The target was the HicB-like antitoxin of toxin-antitoxin system domain-containing protein from unclassified Desulfobacteraceae.

Target sequence, possibly a single domain: MLQNYPVNIIPDENSTVIACFPDVPEAMTVGTDEANALEWAQDALVVALSSYMDDRRDIPEPSFPEPGQKTVPLPSSFAVKLKIYQTKHHQIIKEAA

Starting nanobody (VHH), numbered sequentially along the chain: QVQLVEYGGGSVQAGGYLRLSCVASGSISSFLLNGWYRQAPGKERELVASINRGLYILYADSVKGRFTISRDNAKNTVYLQMNSLKPEDTAVYYCAAITGRRKLKKYWGQGTQVTVSS

Predicted complex (target, then binder):
């Protein structure tokens, strides 16, 4: 199952655009236009979520998209890696309790 | 209220270097995005580099490989190291920061002039 994170596209000054992830605020990015911002936002999202795994944290789950939001899919191979991590991470927490 | 002040601008010959600093009045660890923009005479302000809280860094194609953005949370400062400067890098350089969660606030510095002569 692909994970799609909702993203808000917000006008910045002049023609620049901000991509803001409600679920992963660390992945906020800026681009020269919407297409550019969405492209860089996917990379920024992967980097941010990778840091969650490095720090042994729970992965922020994507909210259901609201009207007016766009979505950013994770690359397929990364989504698989993330799911495996999250499954093992939740199992470790259950066994420690 | 956040205030940003740029330092380090000046005049330099082509091929030279400058290091810009953006000092914040509050803790920069709360900033979601820091950016450097520039505005050349007769042109619109353009993004030069950005660094987000997750440490994803982005550069404009025109400066990639020559400029480096970084943050120092202990000094509340964001830097732009500018190497191999060209006359086309001449502009007023502005730092910017975005804070907040539901209501985002963007703050700008007053700008610092960078002049690169051939």
């Amino acid at each position: 199952m692909l994970q799609n994170y909702p993203v808000n596209i917000i006008p910045d000054e002049n023609s620049t655009v901000i991509a803001c992830f409600p679920d992963v605020p660390e992945a906020m990015t800026v681009g020269t236009d919407e297409a550019n911002a969405l492209e860089w936002a996917q990379d920024a999202l992967v980097v941010a979520l990778s840091s969650y795994m490095d720090d042994r944290r729970d992965i922020p789950e994507p909210s259901f998209p609201e009207p007016g939001q766009k979505t950013v899919p994770l690359p397929s191979s990364f989504a698989v890696k993330l799911k495996i991590y999250q499954t093992k991470h939740h199992q470790i927490i259950k066994e420690a309790a | 209220q956040v205030q940003l002040v740029e330092y380090g601008g000046g005049s330099v010959q082509a091929g030279g270097y400058l290091r810009l600093s953006c000092v914040a009045s509050g803790s920069i660890s709360s900033f979601l995005l820091n950016g450097w923009y520039r505005q050349a005479p007769g042109k619109e302000r353009e993004l030069v580099a950005s660094i987000n809280r997750g440490l994803y860094i982005l550069y404009a194609d025109s400066v990639k490989g020559r400029f480096t953005i970084s943050r120092d949370n202990a000094k509340n400062t964001v830097y732009l190291q500018m190497n191999s400067l060209k006359p086309e890098d001449t502009a007023v350089y502005y730092c910017a920061a975005i804070t907040g969660r539901r209501k985002l606030k963007k703050y700008w510095g007053q700008g610092t002039q960078v002049t690169v002569s051939s």

All structures and binding effects were predicted in silico, and none was measured.

With N52->V and R53->N introduced in CDR2, the predicted affinity of the binder for the target fell sharply. N52 had hydrogen-bonded to the backbone of target loop residues E26 and M28, and R53 had rested against E26. The variant had no reliable pose. Valine cannot make those side-chain bonds and asparagine lacks arginine's reach and charge, so either edit could have been responsible.

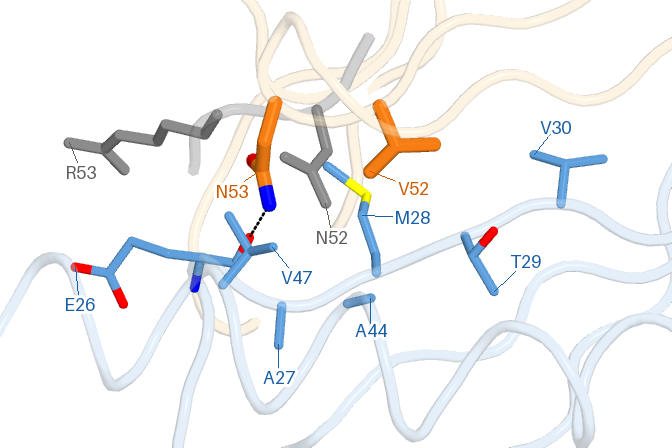
N52->V and R53->N near target E26 and M28, with old side chains in gray, new ones in orange and target residues in blue. Here and below, any dashes link polar atoms that lie close in one sampled model; the discussion ignores those that don't recur across predictions.

L58->N, also in CDR2, was predicted to be favorable, and the variant became the incumbent. Asparagine lay against W40 of the target helix, as leucine had. Elsewhere, binder L33 gained contact with target T29, and binder Y56 formed a hydrogen bond to target D43. A compact polar side chain may have let its neighbors settle more closely.

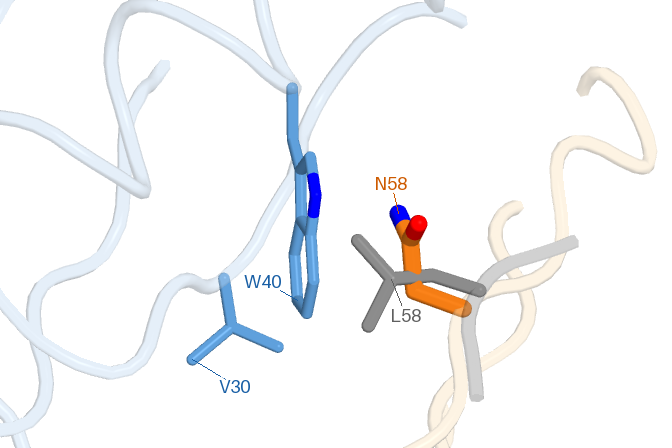
L58->N beside target V30 and W40.

As a result of Y56->A in CDR2, predicted affinity decreased steeply. The tyrosine had covered target T29, W40, D43, A44 and V47, besides bonding to D43. With only a methyl group in its place, the binder could not be placed with confidence, suggesting that this incumbent leaned heavily on the ring.

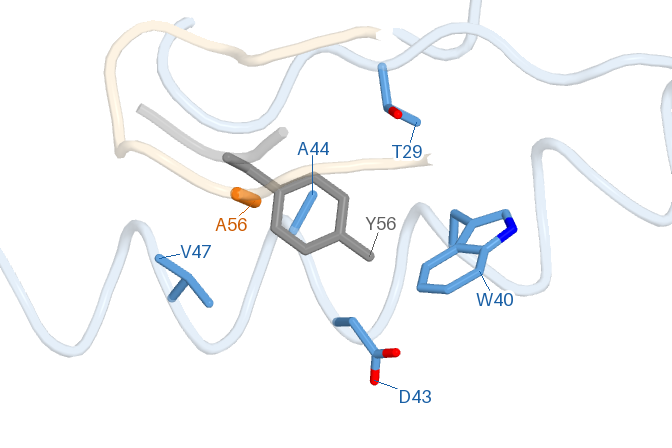
Y56->A with target T29, W40, D43, A44 and V47.

In the variant with L33->G in CDR1 and Y59->V in CDR2, modelled recognition of the target was far poorer than in the incumbent. L33 had sat on target M28, T29 and V30, whereas Y59 only grazed target W40. No dependable pose emerged. Losing the leucine's hydrophobic surface seemed the likelier cause, though the edits were not separated.

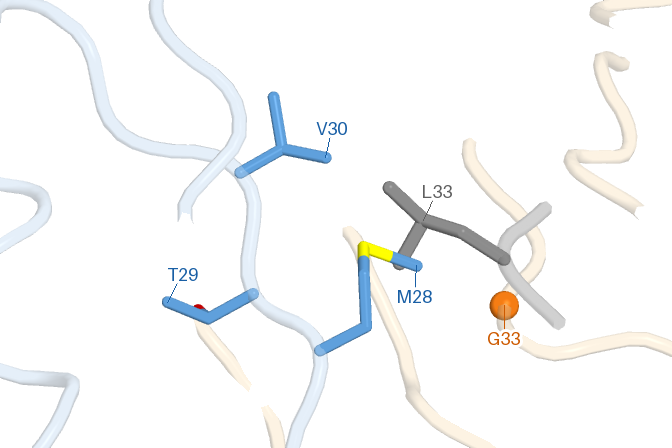
L33->G facing target M28, T29 and V30.

The binder was next modified through F31->I in CDR1 and G100->W in CDR3, and its predicted affinity rose. Position 31 had no lasting target contact with either side chain. Glycine 100 had none either, but tryptophan reached C20 on a target strand, while binder L104 shifted from target M28 to I18. The added nonpolar contact was a plausible explanation, although neither edit was tested alone. Both were carried forward.

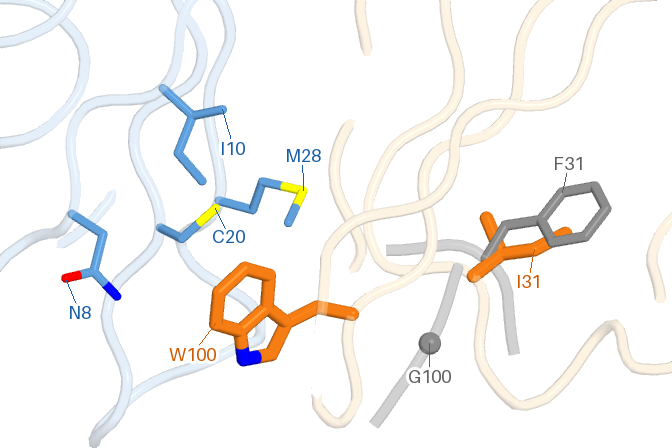
G100->W and F31->I, shown with target N8, I10, C20 and M28.

Y56->A, applied to this new incumbent, was expected to weaken binding greatly. This time a pose was obtained, in which alanine touched only target A44. The tyrosine's packing against target T29, W40 and D43 was gone, along with its hydrogen bond, and the new CDR3 contact apparently could not compensate.

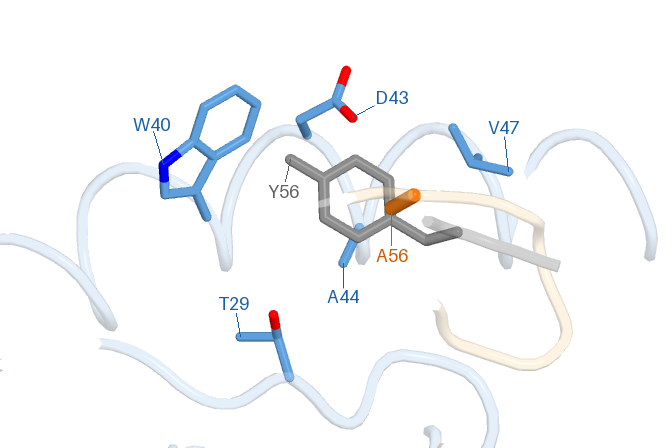
Y56->A against target T29, W40, D43, A44 and V47.

With L33->I introduced in CDR1, computed affinity fell. Isoleucine met the same target residues as leucine, M28, T29 and V30, but binder framework residue Y37 lost its hydrogen bond to target D12. Branching nearer the backbone may have altered how the binder sat, even with size and hydrophobicity unchanged.

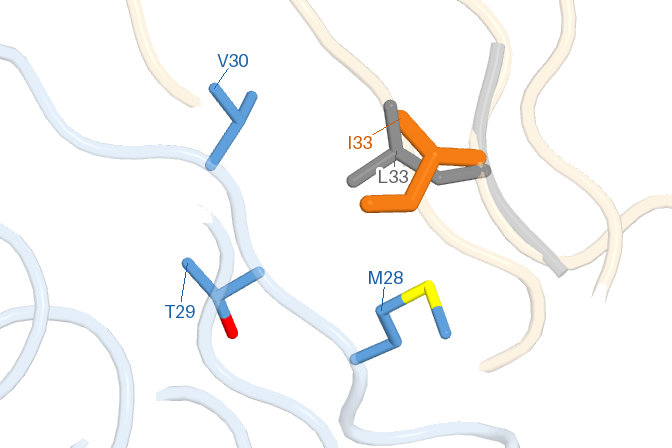
L33->I beside target M28, T29 and V30.

N52->S and Y56->A together had essentially no predicted effect, and the incumbent stayed. Serine kept the hydrogen bond to the backbone of target E26 but lost the one to M28. Alanine gave up the tyrosine's broad coverage yet touched both A44 and V47 of the target. Since Y56->A alone had been very costly on this same incumbent, N52->S accounted for the recovery, perhaps because a shorter side chain let CDR2 approach the helix.

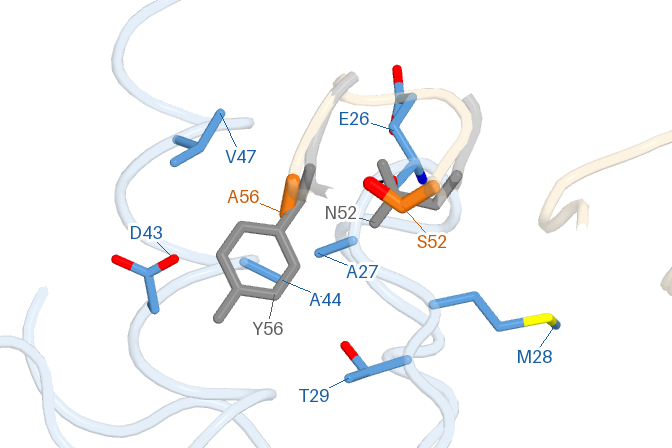
Y56->A and N52->S among target E26, M28, T29, D43, A44 and V47.

As a result of N58->F in CDR2, predicted affinity decreased. The ring still contacted target W40, and binder K106 gained a salt bridge to target E13. However, binder Y56 lost its contact with target T29 and its bond to D43, and binder R45 lost its backbone hydrogen bond to target N14. As with the original leucine, a bulkier hydrophobic group here seemed to unsettle other contacts.

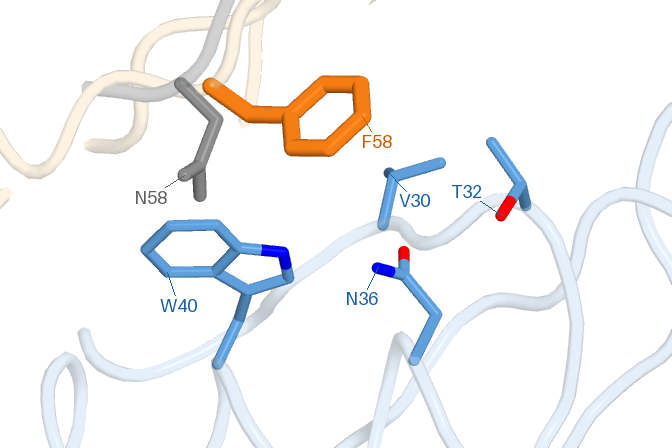
N58->F with target V30, T32, N36 and W40.

In the W100->L variant, modelled recognition improved over the incumbent, and this CDR3 edit was retained. Tryptophan had packed against target C20, whereas leucine merely brushed target M28. The contacts did not explain the gain, though a smaller side chain may have been easier to accommodate.

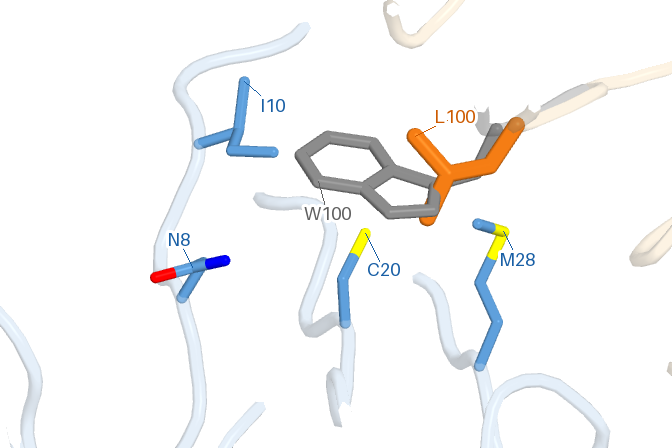
W100->L near target N8, I10, C20 and M28.

CDR3 was then modified through I98->F, and predicted affinity rose, giving a new incumbent. Isoleucine had touched target I18 and M28, while phenylalanine touched only I18. Its neighbors filled in: binder L100 now packed against target M28, and binder L104 gained target I10 and M28. The ring appeared to organize a hydrophobic cluster that outweighed the loss of the hydrogen bond from binder Y37 to target D12.

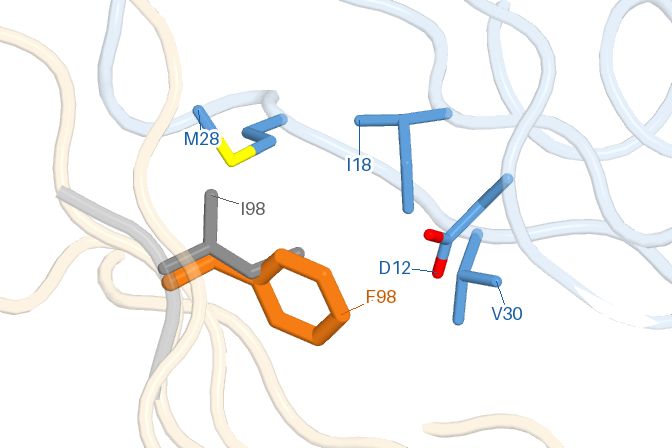
I98->F with target D12, I18, M28 and V30.

L100->I in CDR3 was expected to weaken binding. In the incumbent, leucine lay against target C20 and M28, and isoleucine kept both partners, so the contacts offered no explanation. As at position 33, the β-branched isomer may simply have fitted less well.

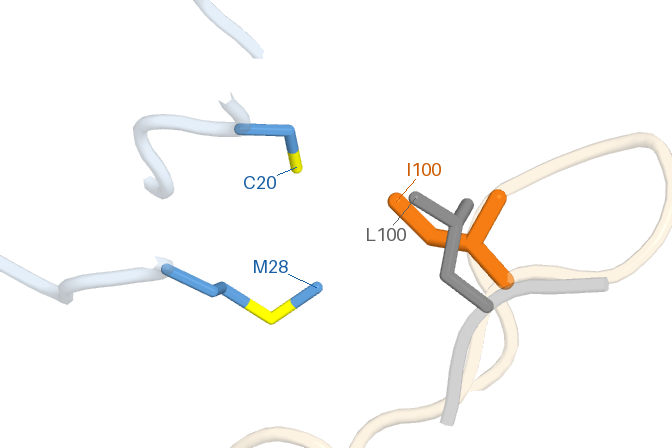
L100->I beside target C20 and M28.

With N52->S and Y56->A introduced on the current incumbent, predicted affinity rose, and both were kept. Serine only skimmed target E26 and M28, without the asparagine's backbone hydrogen bonds. Alanine again sat against target A44 and V47, giving up the tyrosine's other contacts. The same pair had been neutral before W100->L and I98->F, so the remodelled CDR3 may have held the target well enough for a more compact CDR2 to pay off.

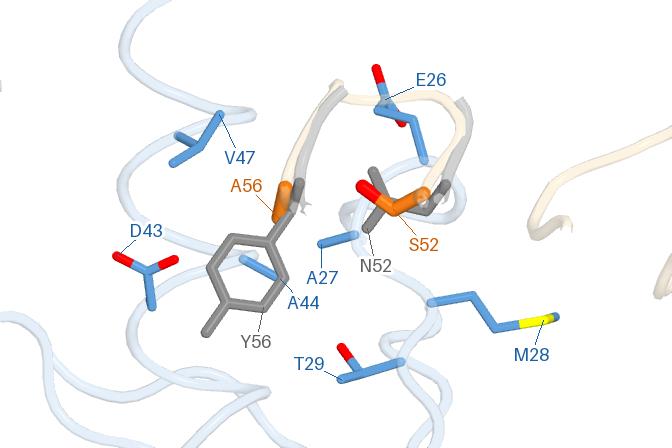
Y56->A and N52->S, shown with target E26, M28, T29, D43, A44 and V47.

S52->Y with R53->W in CDR2 was predicted to be strongly unfavorable. S52 had lightly touched target E26 and M28, and R53 had lain along E26. The variant yielded no trustworthy pose. Two large rings may have crowded the target loop, and the positive charge beside its glutamate was also gone, but the individual effects were unresolved.

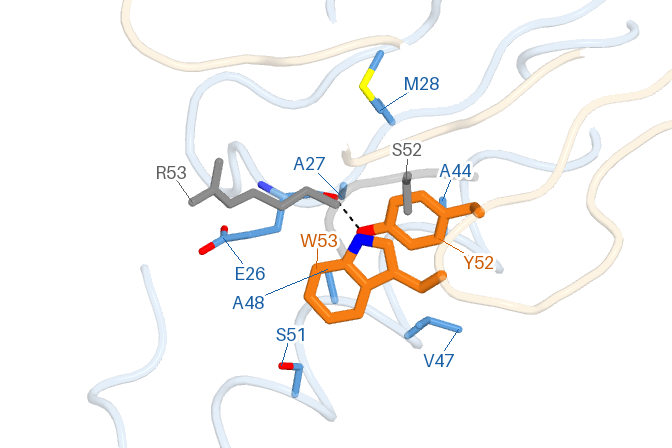
S52->Y and R53->W near target E26, M28, A44, V47, A48 and S51.

As a result of L55->N and N58->L in CDR2, computed affinity decreased. Position 55 made only glancing contact with target V47 before and after, and position 58 stayed on target W40, so the contacts did not account for the drop. It agreed with the earlier preference for asparagine at 58, although L55->N could have contributed.

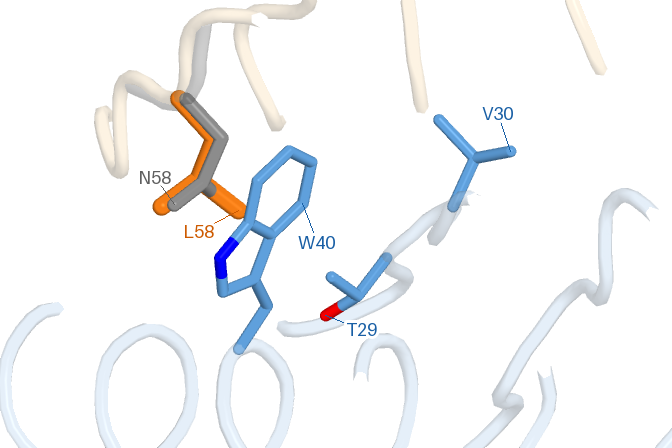
N58->L beside target T29, V30 and W40.

In the L32->V variant, modelled recognition was much poorer than in the incumbent. This CDR1 leucine had spanned target P25 and M28, but the shorter valine reached only M28, and binder L100 lost target C20. Binder N58 gained hydrogen bonds to target W40 and the backbone of V30, which apparently could not make up for the lost nonpolar packing.

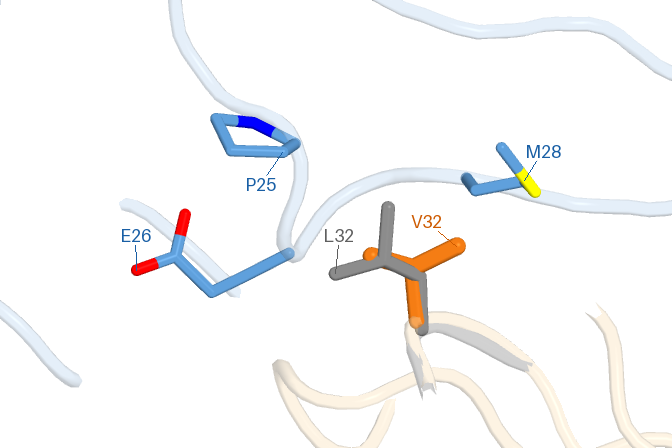
L32->V with target P25, E26 and M28.

The binder was modified through L32->F and L33->E in CDR1, and its predicted affinity fell drastically. The two leucines had together covered target P25, M28, T29 and V30, and without them no credible pose was found. Glutamate would put a charge on a largely nonpolar patch of an acidic target, and phenylalanine may have been too bulky, so neither edit could be singled out.

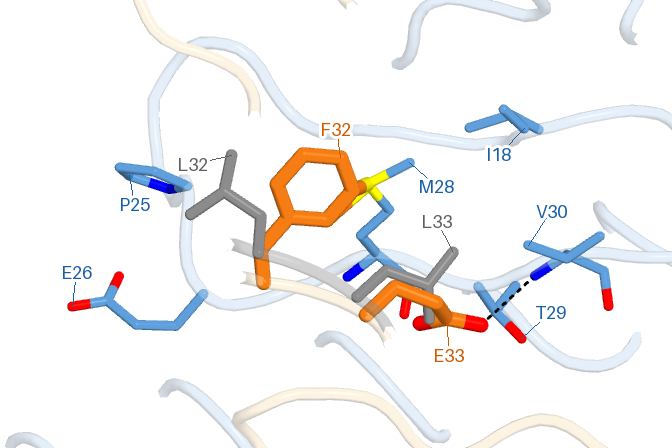
L33->E and L32->F among target I18, P25, E26, M28, T29 and V30.

The best design overall was the incumbent that took up N52->S and Y56->A. Relative to the start it carried F31->I, N52->S, Y56->A, L58->N, I98->F and G100->L, and it was predicted to bind far better, with a confidently modelled interface.

Final sequence: QVQLVEYGGGSVQAGGYLRLSCVASGSISSILLNGWYRQAPGKERELVASISRGLAINYADSVKGRFTISRDNAKNTVYLQMNSLKPEDTAVYYCAAFTLRRKLKKYWGQGTQVTVSS

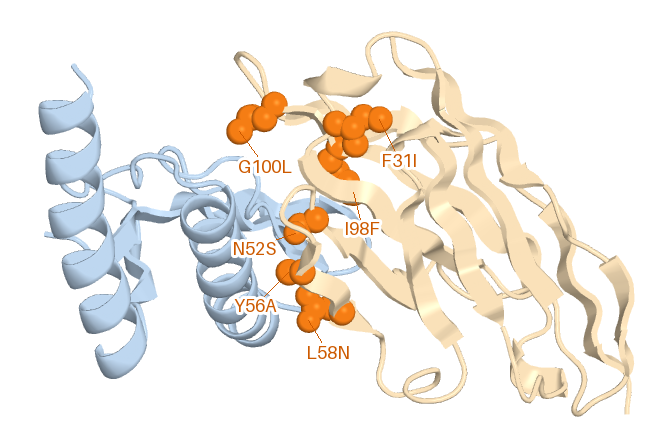
The whole final complex, with the target in pale blue, the binder in pale orange and side chains that differ from the start as orange spheres.

The predictions favored a binder that surrounded target M28 and the nearby strands with well-fitted hydrophobic side chains. In CDR1, L32 covered target P25 and M28, and L33 covered M28, T29 and V30. In CDR3, F98 met target I18, L100 met C20 and M28, and L104 met I10, I18 and M28. Shape mattered: leucine was preferred to valine at 32, to isoleucine at 33, and to both isoleucine and tryptophan at 100.

In CDR2, the predictions favored asparagine at 58 against target W40, and ultimately serine at 52 paired with alanine at 56 against target A44 and V47. Binder R53 and the backbone of G54 engaged target E26. Binder R45 formed a salt bridge with target E13, and K106 with D12 and E13, while framework L47 lay on target V30. These three positions were never varied, so their value was inferred from the structure alone.

The predictions argued against removing Y56 without also placing serine at 52, and against large hydrophobic groups at 58. They also disfavored the paired replacements that took away R53 and put valine or tyrosine at 52, and those that put glycine or glutamate at 33.